A nanobody against a Saccharibacteria ATP-cone protein

The starting design is a 119-residue nanobody that sits against a mostly helical surface of an ATP-cone domain-containing protein from Candidatus Saccharibacteria. All structures and binding effects here are model predictions, and experiments might show something different.

Target sequence: MNKIVRVIKISNRDQEDFDSKKLQKSIDSACLSINLPKGESRQISNLVVHDVNKWLNNKEVITSRDIRQAAYEKLLIYQPDAAYIYKQYKNII

Starting design: ELQLVESGGGLVQAGGSLTVSCAASGDISNILLMGWSRQAPGKERELVAEIFSDGGTDYADTVKGRFTISRDNAKNTLYLQMNSLKPEDTAMYYCAAGQLKRYRVSIHWGQGTQVTVSG

Numbering runs sequentially along each chain, with no antibody scheme. In CDR1, the binder's L32 rests against target L47 and Y78, and its L33 against target Q43 and L47. In CDR2, E50 hydrogen-bonds to target N46, F52 lies across target N46, L47 and H50, and D54 makes a hydrogen bond to target H50 and a salt bridge to target K54.

In CDR3, L100 meets target I77, R104 pairs with target Q79 and D81, V105 shares a backbone hydrogen bond with target Y78, and I107 leans on target E40 and Q43. Framework E44 adds a salt bridge to target K38. This design is the first baseline, meaning the best so far, on which each trial is built.

Trial 1 swaps L to V at position 32, D to S at 54 and G to R at 56. Its predicted binding is judged worse than the baseline's. The binder has no reliable placement, so its new contacts are unknown. Valine has less reach toward target L47 and Y78, serine cannot keep the salt bridge to target K54, and arginine adds bulk near target H50. Any of these could contribute.

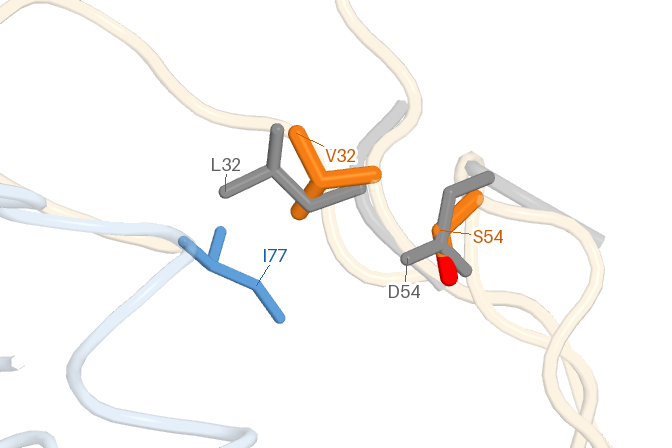
L to V at 32 and D to S at 54, with the old binder laid onto the new pose, old side chains in gray, new ones in orange and target I77 in blue. These views use one predicted model apiece and draw its polar contacts as dashes; only those that persist from model to model count as bonds in the text.

As for trial 2, D to G at position 54 alone, the binder ends up binding worse in the model. Its pose is again uncertain. Glycine removes the carboxylate that engages target H50 and K54 and makes the loop more flexible, which suggests that the aspartate helps hold CDR2 in place.

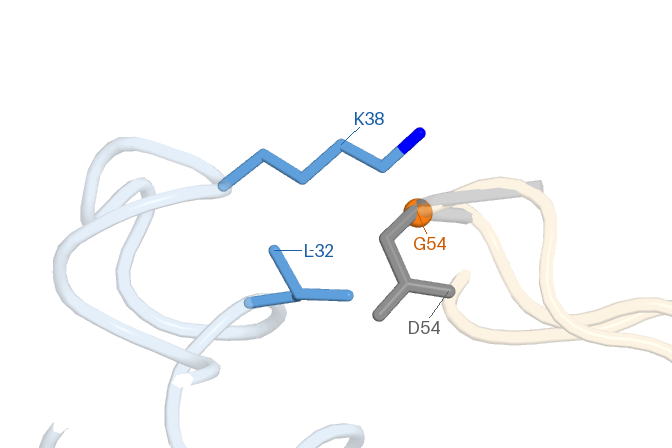
D to G at 54, with the old binder laid onto the new pose and target L32 and K38 drawn.

When trial 3 introduces F to E at position 52, the predicted complex is weaker. No dependable pose emerges. The phenyl ring covers target N46, L47 and H50, and a charged side chain that prefers water is probably a poor substitute against that leucine.

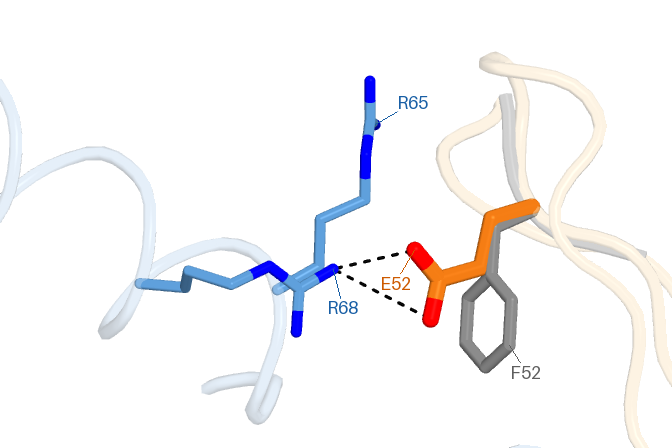
F to E at 52, with the old binder overlaid on the new pose and target R65 and R68 drawn.

In trial 4, Y to F at position 103 is predicted to be an affinity-neutral change. Either ring only grazes target I77 and P80, so the hydroxyl appears to do little at the interface. The baseline keeps its tyrosine.

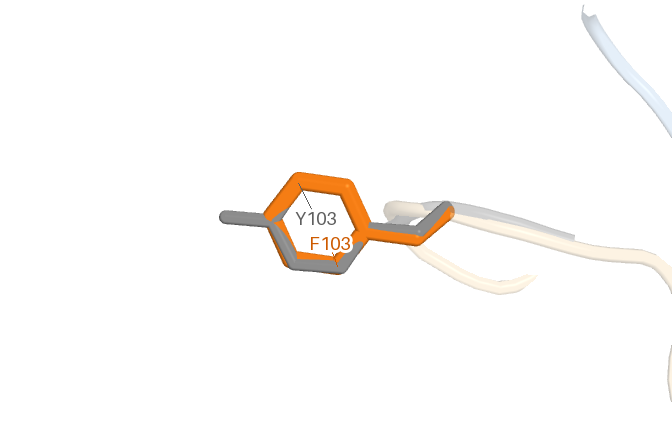
Y to F at 103, with no target residue near enough to draw.

Trial 5 combines F to Y at position 52, D to H at 54 and R to N at 104. Its modelled binding is judged worse. The swaps add a hydroxyl to the CDR2 ring and remove the charges that pair with target K54 and D81. With no trustworthy pose, their effects cannot be separated, though trial 2 makes the loss of the aspartate a plausible contributor.

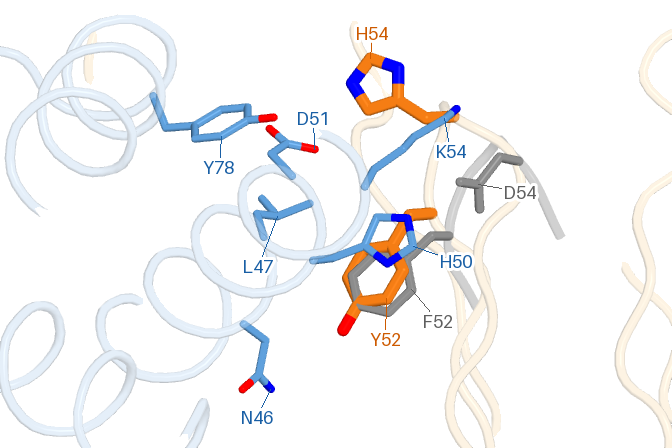
D to H at 54 and F to Y at 52, with target N46, L47, H50, D51, K54 and Y78.

With I to F at position 107 in trial 6, the binder ends up with far better predicted binding. Phenylalanine keeps the contacts with target E40 and Q43 and extends to target I44. Elsewhere, the binder's framework L47 settles against target Q43, while binder L33 loses its contact with target L47. Covering the nonpolar side chain of target I44 is a likely source of the gain. This variant becomes the baseline.

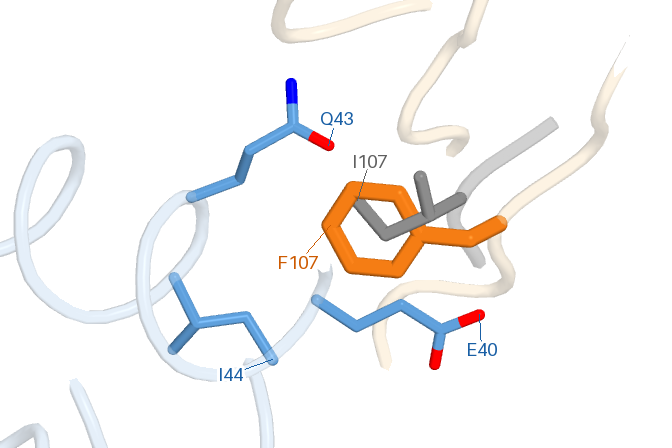
I to F at 107, with target E40, Q43 and I44.

When D to S at position 58 is introduced in trial 7, the modelled complex is tighter. Both residues merely brush target N46, so the local contact does not explain it. The differences lie in the framework, where binder L47 now meets target R42 and binder W109 hydrogen-bonds to target E40. A smaller, neutral residue may let the nanobody seat a little differently. S58 joins F107 in the baseline.

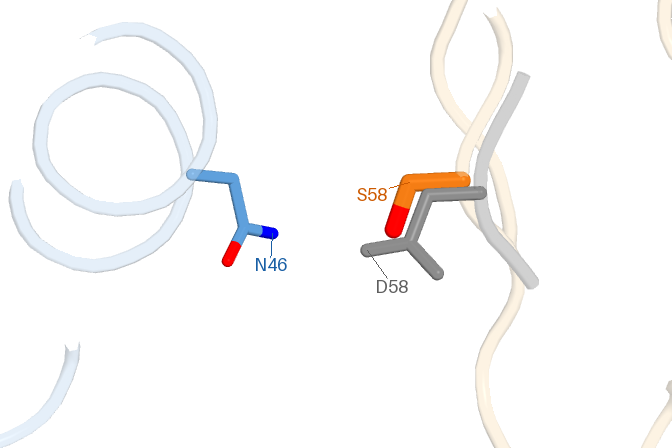
D to S at 58, with target N46.

Trial 8, L to I at position 100, is computed to be an affinity-reducing change. Isoleucine still lies against target I77, but the salt bridge from binder R104 to target D81 disappears. Branching nearer the backbone may shift CDR3, although the lost bridge could be a symptom of that shift and not the cause of the decline.

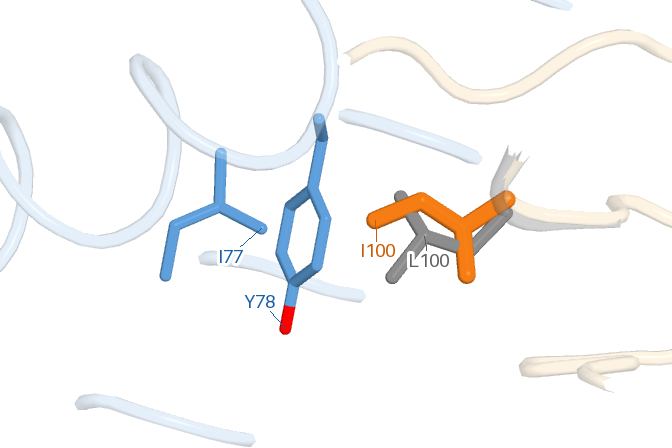
L to I at 100, with target I77 and Y78.

Trial 9 sets F to V at position 107 against the baseline, and predicted binding is about equivalent. Valine touches target E40 and Q43 but falls short of I44. Binder L47 loses target R42 and Q43, and binder R104 loses its bridge to target D81. In return, binder V105 picks up target I44, binder L33 regains target L47, and the backbone of binder G98 hydrogen-bonds to target Q43. These gains seem to offset the losses. The baseline keeps F107.

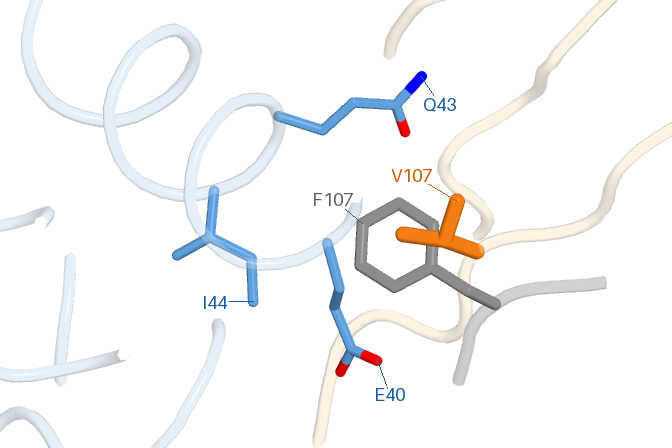
F to V at 107, with target E40, Q43 and I44.

As for F to N at position 52, in trial 10, the binder is expected to bind far worse. It cannot be placed with confidence. Asparagine is neutral, so charge alone is unlikely to explain the trouble at this position. Like glutamate, it lacks a broad nonpolar face to lay over target L47 and H50.

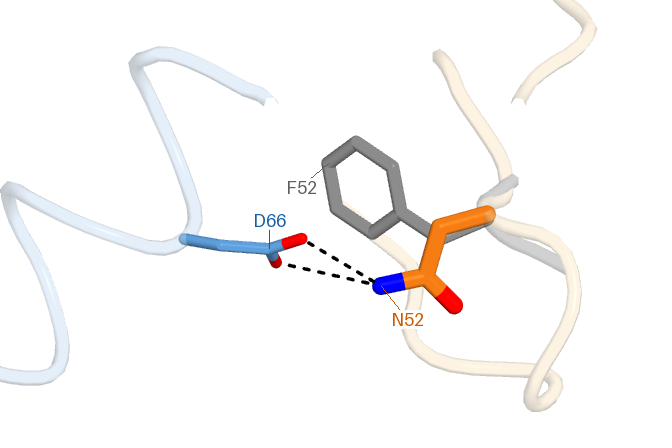
F to N at 52, with the old binder laid onto the new pose and target D66 drawn.

When trial 11 introduces E to K at position 50, L to R at 100 and F to Y at 107, the predicted complex is far weaker. The pose is too uncertain to read. The swaps reverse a charge beside target N46, put a charge where leucine meets target I77, and add a hydroxyl near target I44. Each is a plausible liability, but none is isolated.

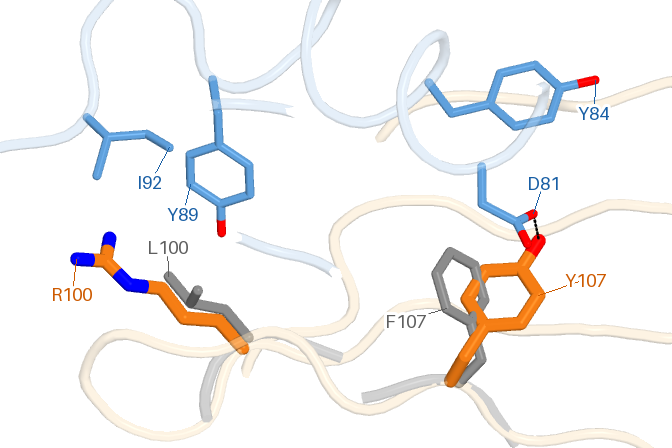
F to Y at 107 and L to R at 100, with the old binder overlaid on the new pose and target D81, Y84, Y89 and I92 drawn.

Trial 12 swaps F to Y at position 52, G to Y at 56 and S to T at 58. Its computed binding is judged far worse. Binder Y52 keeps target L47 and H50 but loses N46, Y56 comes to rest on target H50, and T58 has no lasting contact. Binder E50 also stops packing against target N46, and binder L47 leaves target R42 and Q43. The added bulk may lift the binder off this stretch of helix, though no single swap can be blamed.

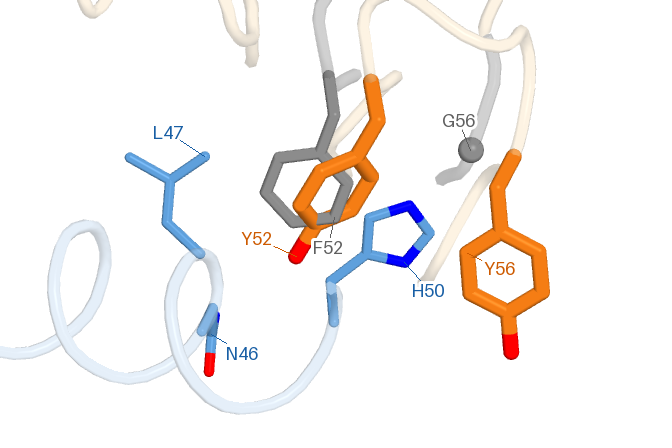
F to Y at 52 and G to Y at 56, with target N46, L47 and H50.

With L to I at position 32 and F to Y at both 52 and 107, the binder of trial 13 ends up binding far worse in the model. Each new residue gives up a target partner: I32 loses L47, Y52 loses N46, and Y107 loses I44. Binder E50 no longer nestles against target N46, and binder W109 loses its hydrogen bond to target E40, although binder L33 regains target L47. The same loosening around target N46 appears in trial 12, which casts suspicion on the shared tyrosine at 52.

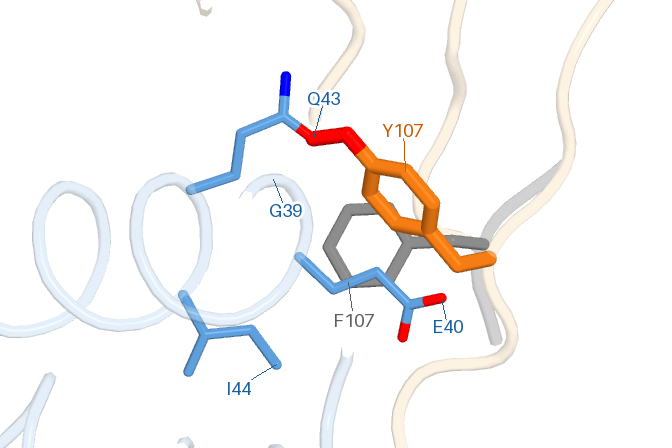
F to Y at 107, with target G39, E40, Q43 and I44.

When F to L at position 107 is introduced in trial 14, the modelled complex is far weaker. There is no reliable pose to show what becomes of the contacts with target E40, Q43 and I44. Since the smaller valine is tolerated, neither size nor hydrophobicity alone accounts for this, and the exact shape may matter more.

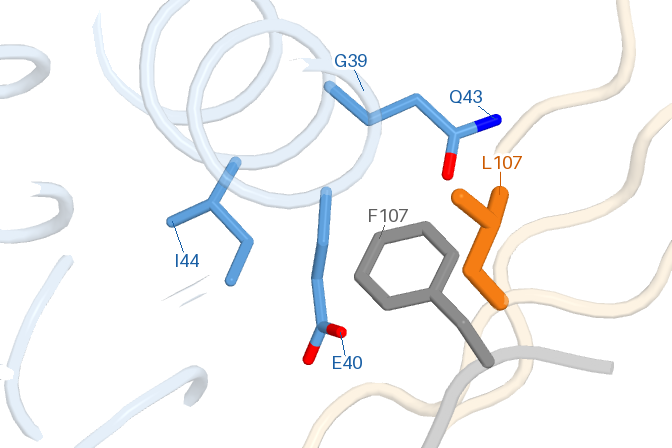
F to L at 107, with target G39, E40, Q43 and I44.

In trial 15, F to K at position 107 is predicted to reduce affinity. Lysine lies along target G39 and Q43 and hydrogen-bonds to the G39 backbone, giving up the packing against target E40 and I44. As with valine, binder L47 loses its contacts and binder R104 its salt bridge. Binder L33 and V105 gain target L47, and the backbone of binder A97 bonds to target Q43. This time nothing takes over target I44, which may be why the compensation falls short.

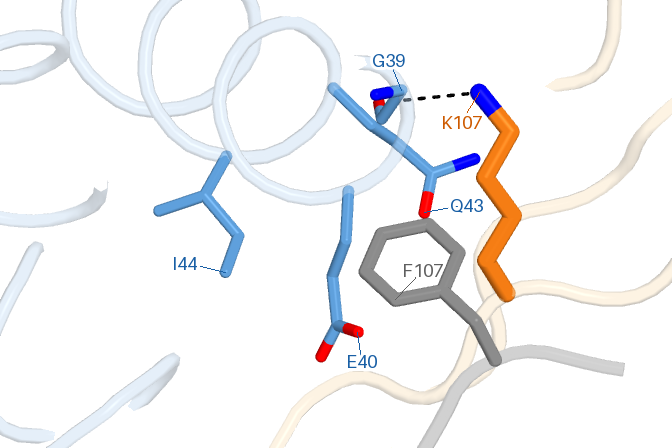
F to K at 107, with target G39, E40, Q43 and I44.

Trial 16 compares F to H at position 52 with the baseline. Its predicted binding is judged far worse, and its placement is uncertain. Histidine keeps a flat ring but is smaller and more polar, so aromatic character alone does not seem to satisfy the patch formed by target N46, L47 and H50.

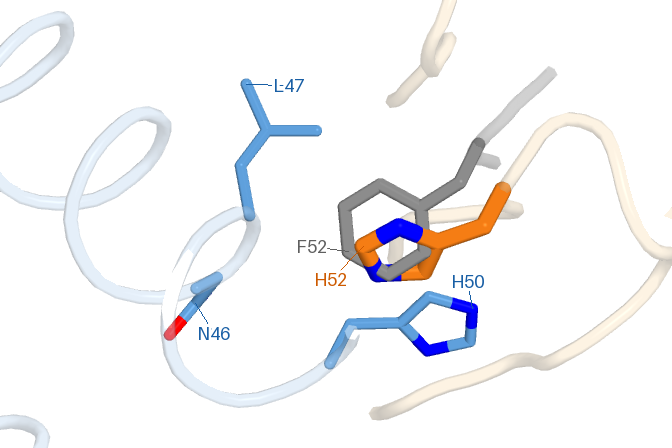
F to H at 52, with target N46, L47 and H50.

As for trial 17, with E to N at position 50, Y to G at 103 and S to R at 106, the binder ends up with better predicted binding. Binder N50 hydrogen-bonds to both Q43 and N46 of the target, where glutamate bonds only to N46. An amide can both donate and accept hydrogen bonds, which may suit these two amide partners. Binder G103 only skims target I77 and P80, and R106, like the serine it replaces, has no stable contact.

Elsewhere, binder L33 regains target L47, binder V105 reaches target I44, and framework D61 forms a salt bridge with target K21. Position 50 offers the most direct explanation, but the other swaps could reshape CDR3, so the credit belongs to the set. All three are carried forward.

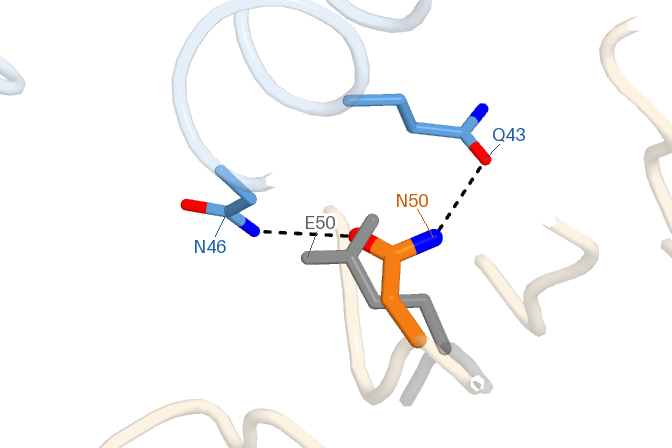
E to N at 50, with target Q43 and N46.

This variant is the best overall, with a confidently modelled interface and far better predicted binding than the start. It carries E to N at 50, D to S at 58, Y to G at 103, S to R at 106 and I to F at 107.

Final design: ELQLVESGGGLVQAGGSLTVSCAASGDISNILLMGWSRQAPGKERELVANIFSDGGTSYADTVKGRFTISRDNAKNTLYLQMNSLKPEDTAMYYCAAGQLKRGRVRFHWGQGTQVTVSG

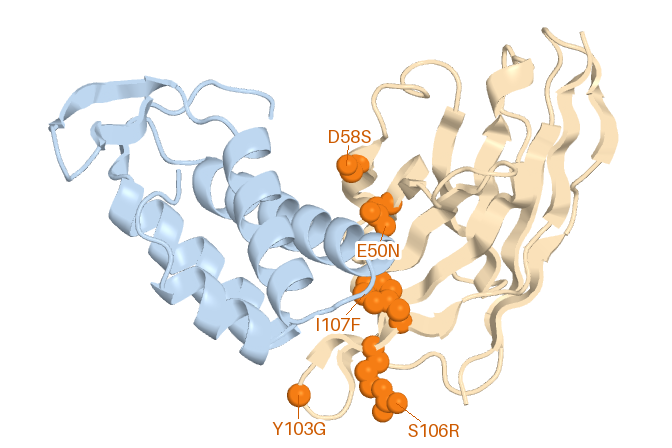
The whole final complex, with the target in pale blue, the binder in pale orange and the side chains that differ from the start as orange spheres.

The predictions favor a binder that covers target I44, L47, I77 and Y78 with well-fitted nonpolar side chains and meets the surrounding polar residues with hydrogen bonds and salt bridges. Binder position 52 calls for phenylalanine: glutamate, asparagine and histidine each do worse, as does every combination containing tyrosine there. At 107, phenylalanine is favored and valine does about as well, possibly because both designs cover target I44, directly or through binder V105. Isoleucine, leucine and lysine are best avoided there. Leucine is preferred to isoleucine at 100, and binder L32, L33 and V105 complete the nonpolar surface, with V105 also bonding to the backbone of target Y78.

Among the binder's polar positions, the predictions favor keeping aspartate at 54 for target H50 and K54, and serine over aspartate at 58. Asparagine at 50 suits target Q43 and N46, though it is supported only alongside G103 and R106, which have little direct contact. The framework takes part too, with binder E44, L47, D61 and W109 meeting target K38, R42, K21 and E40 respectively. The changes to avoid are those that make position 52 more polar, remove the carboxylate at 54 or leave target I44 uncovered.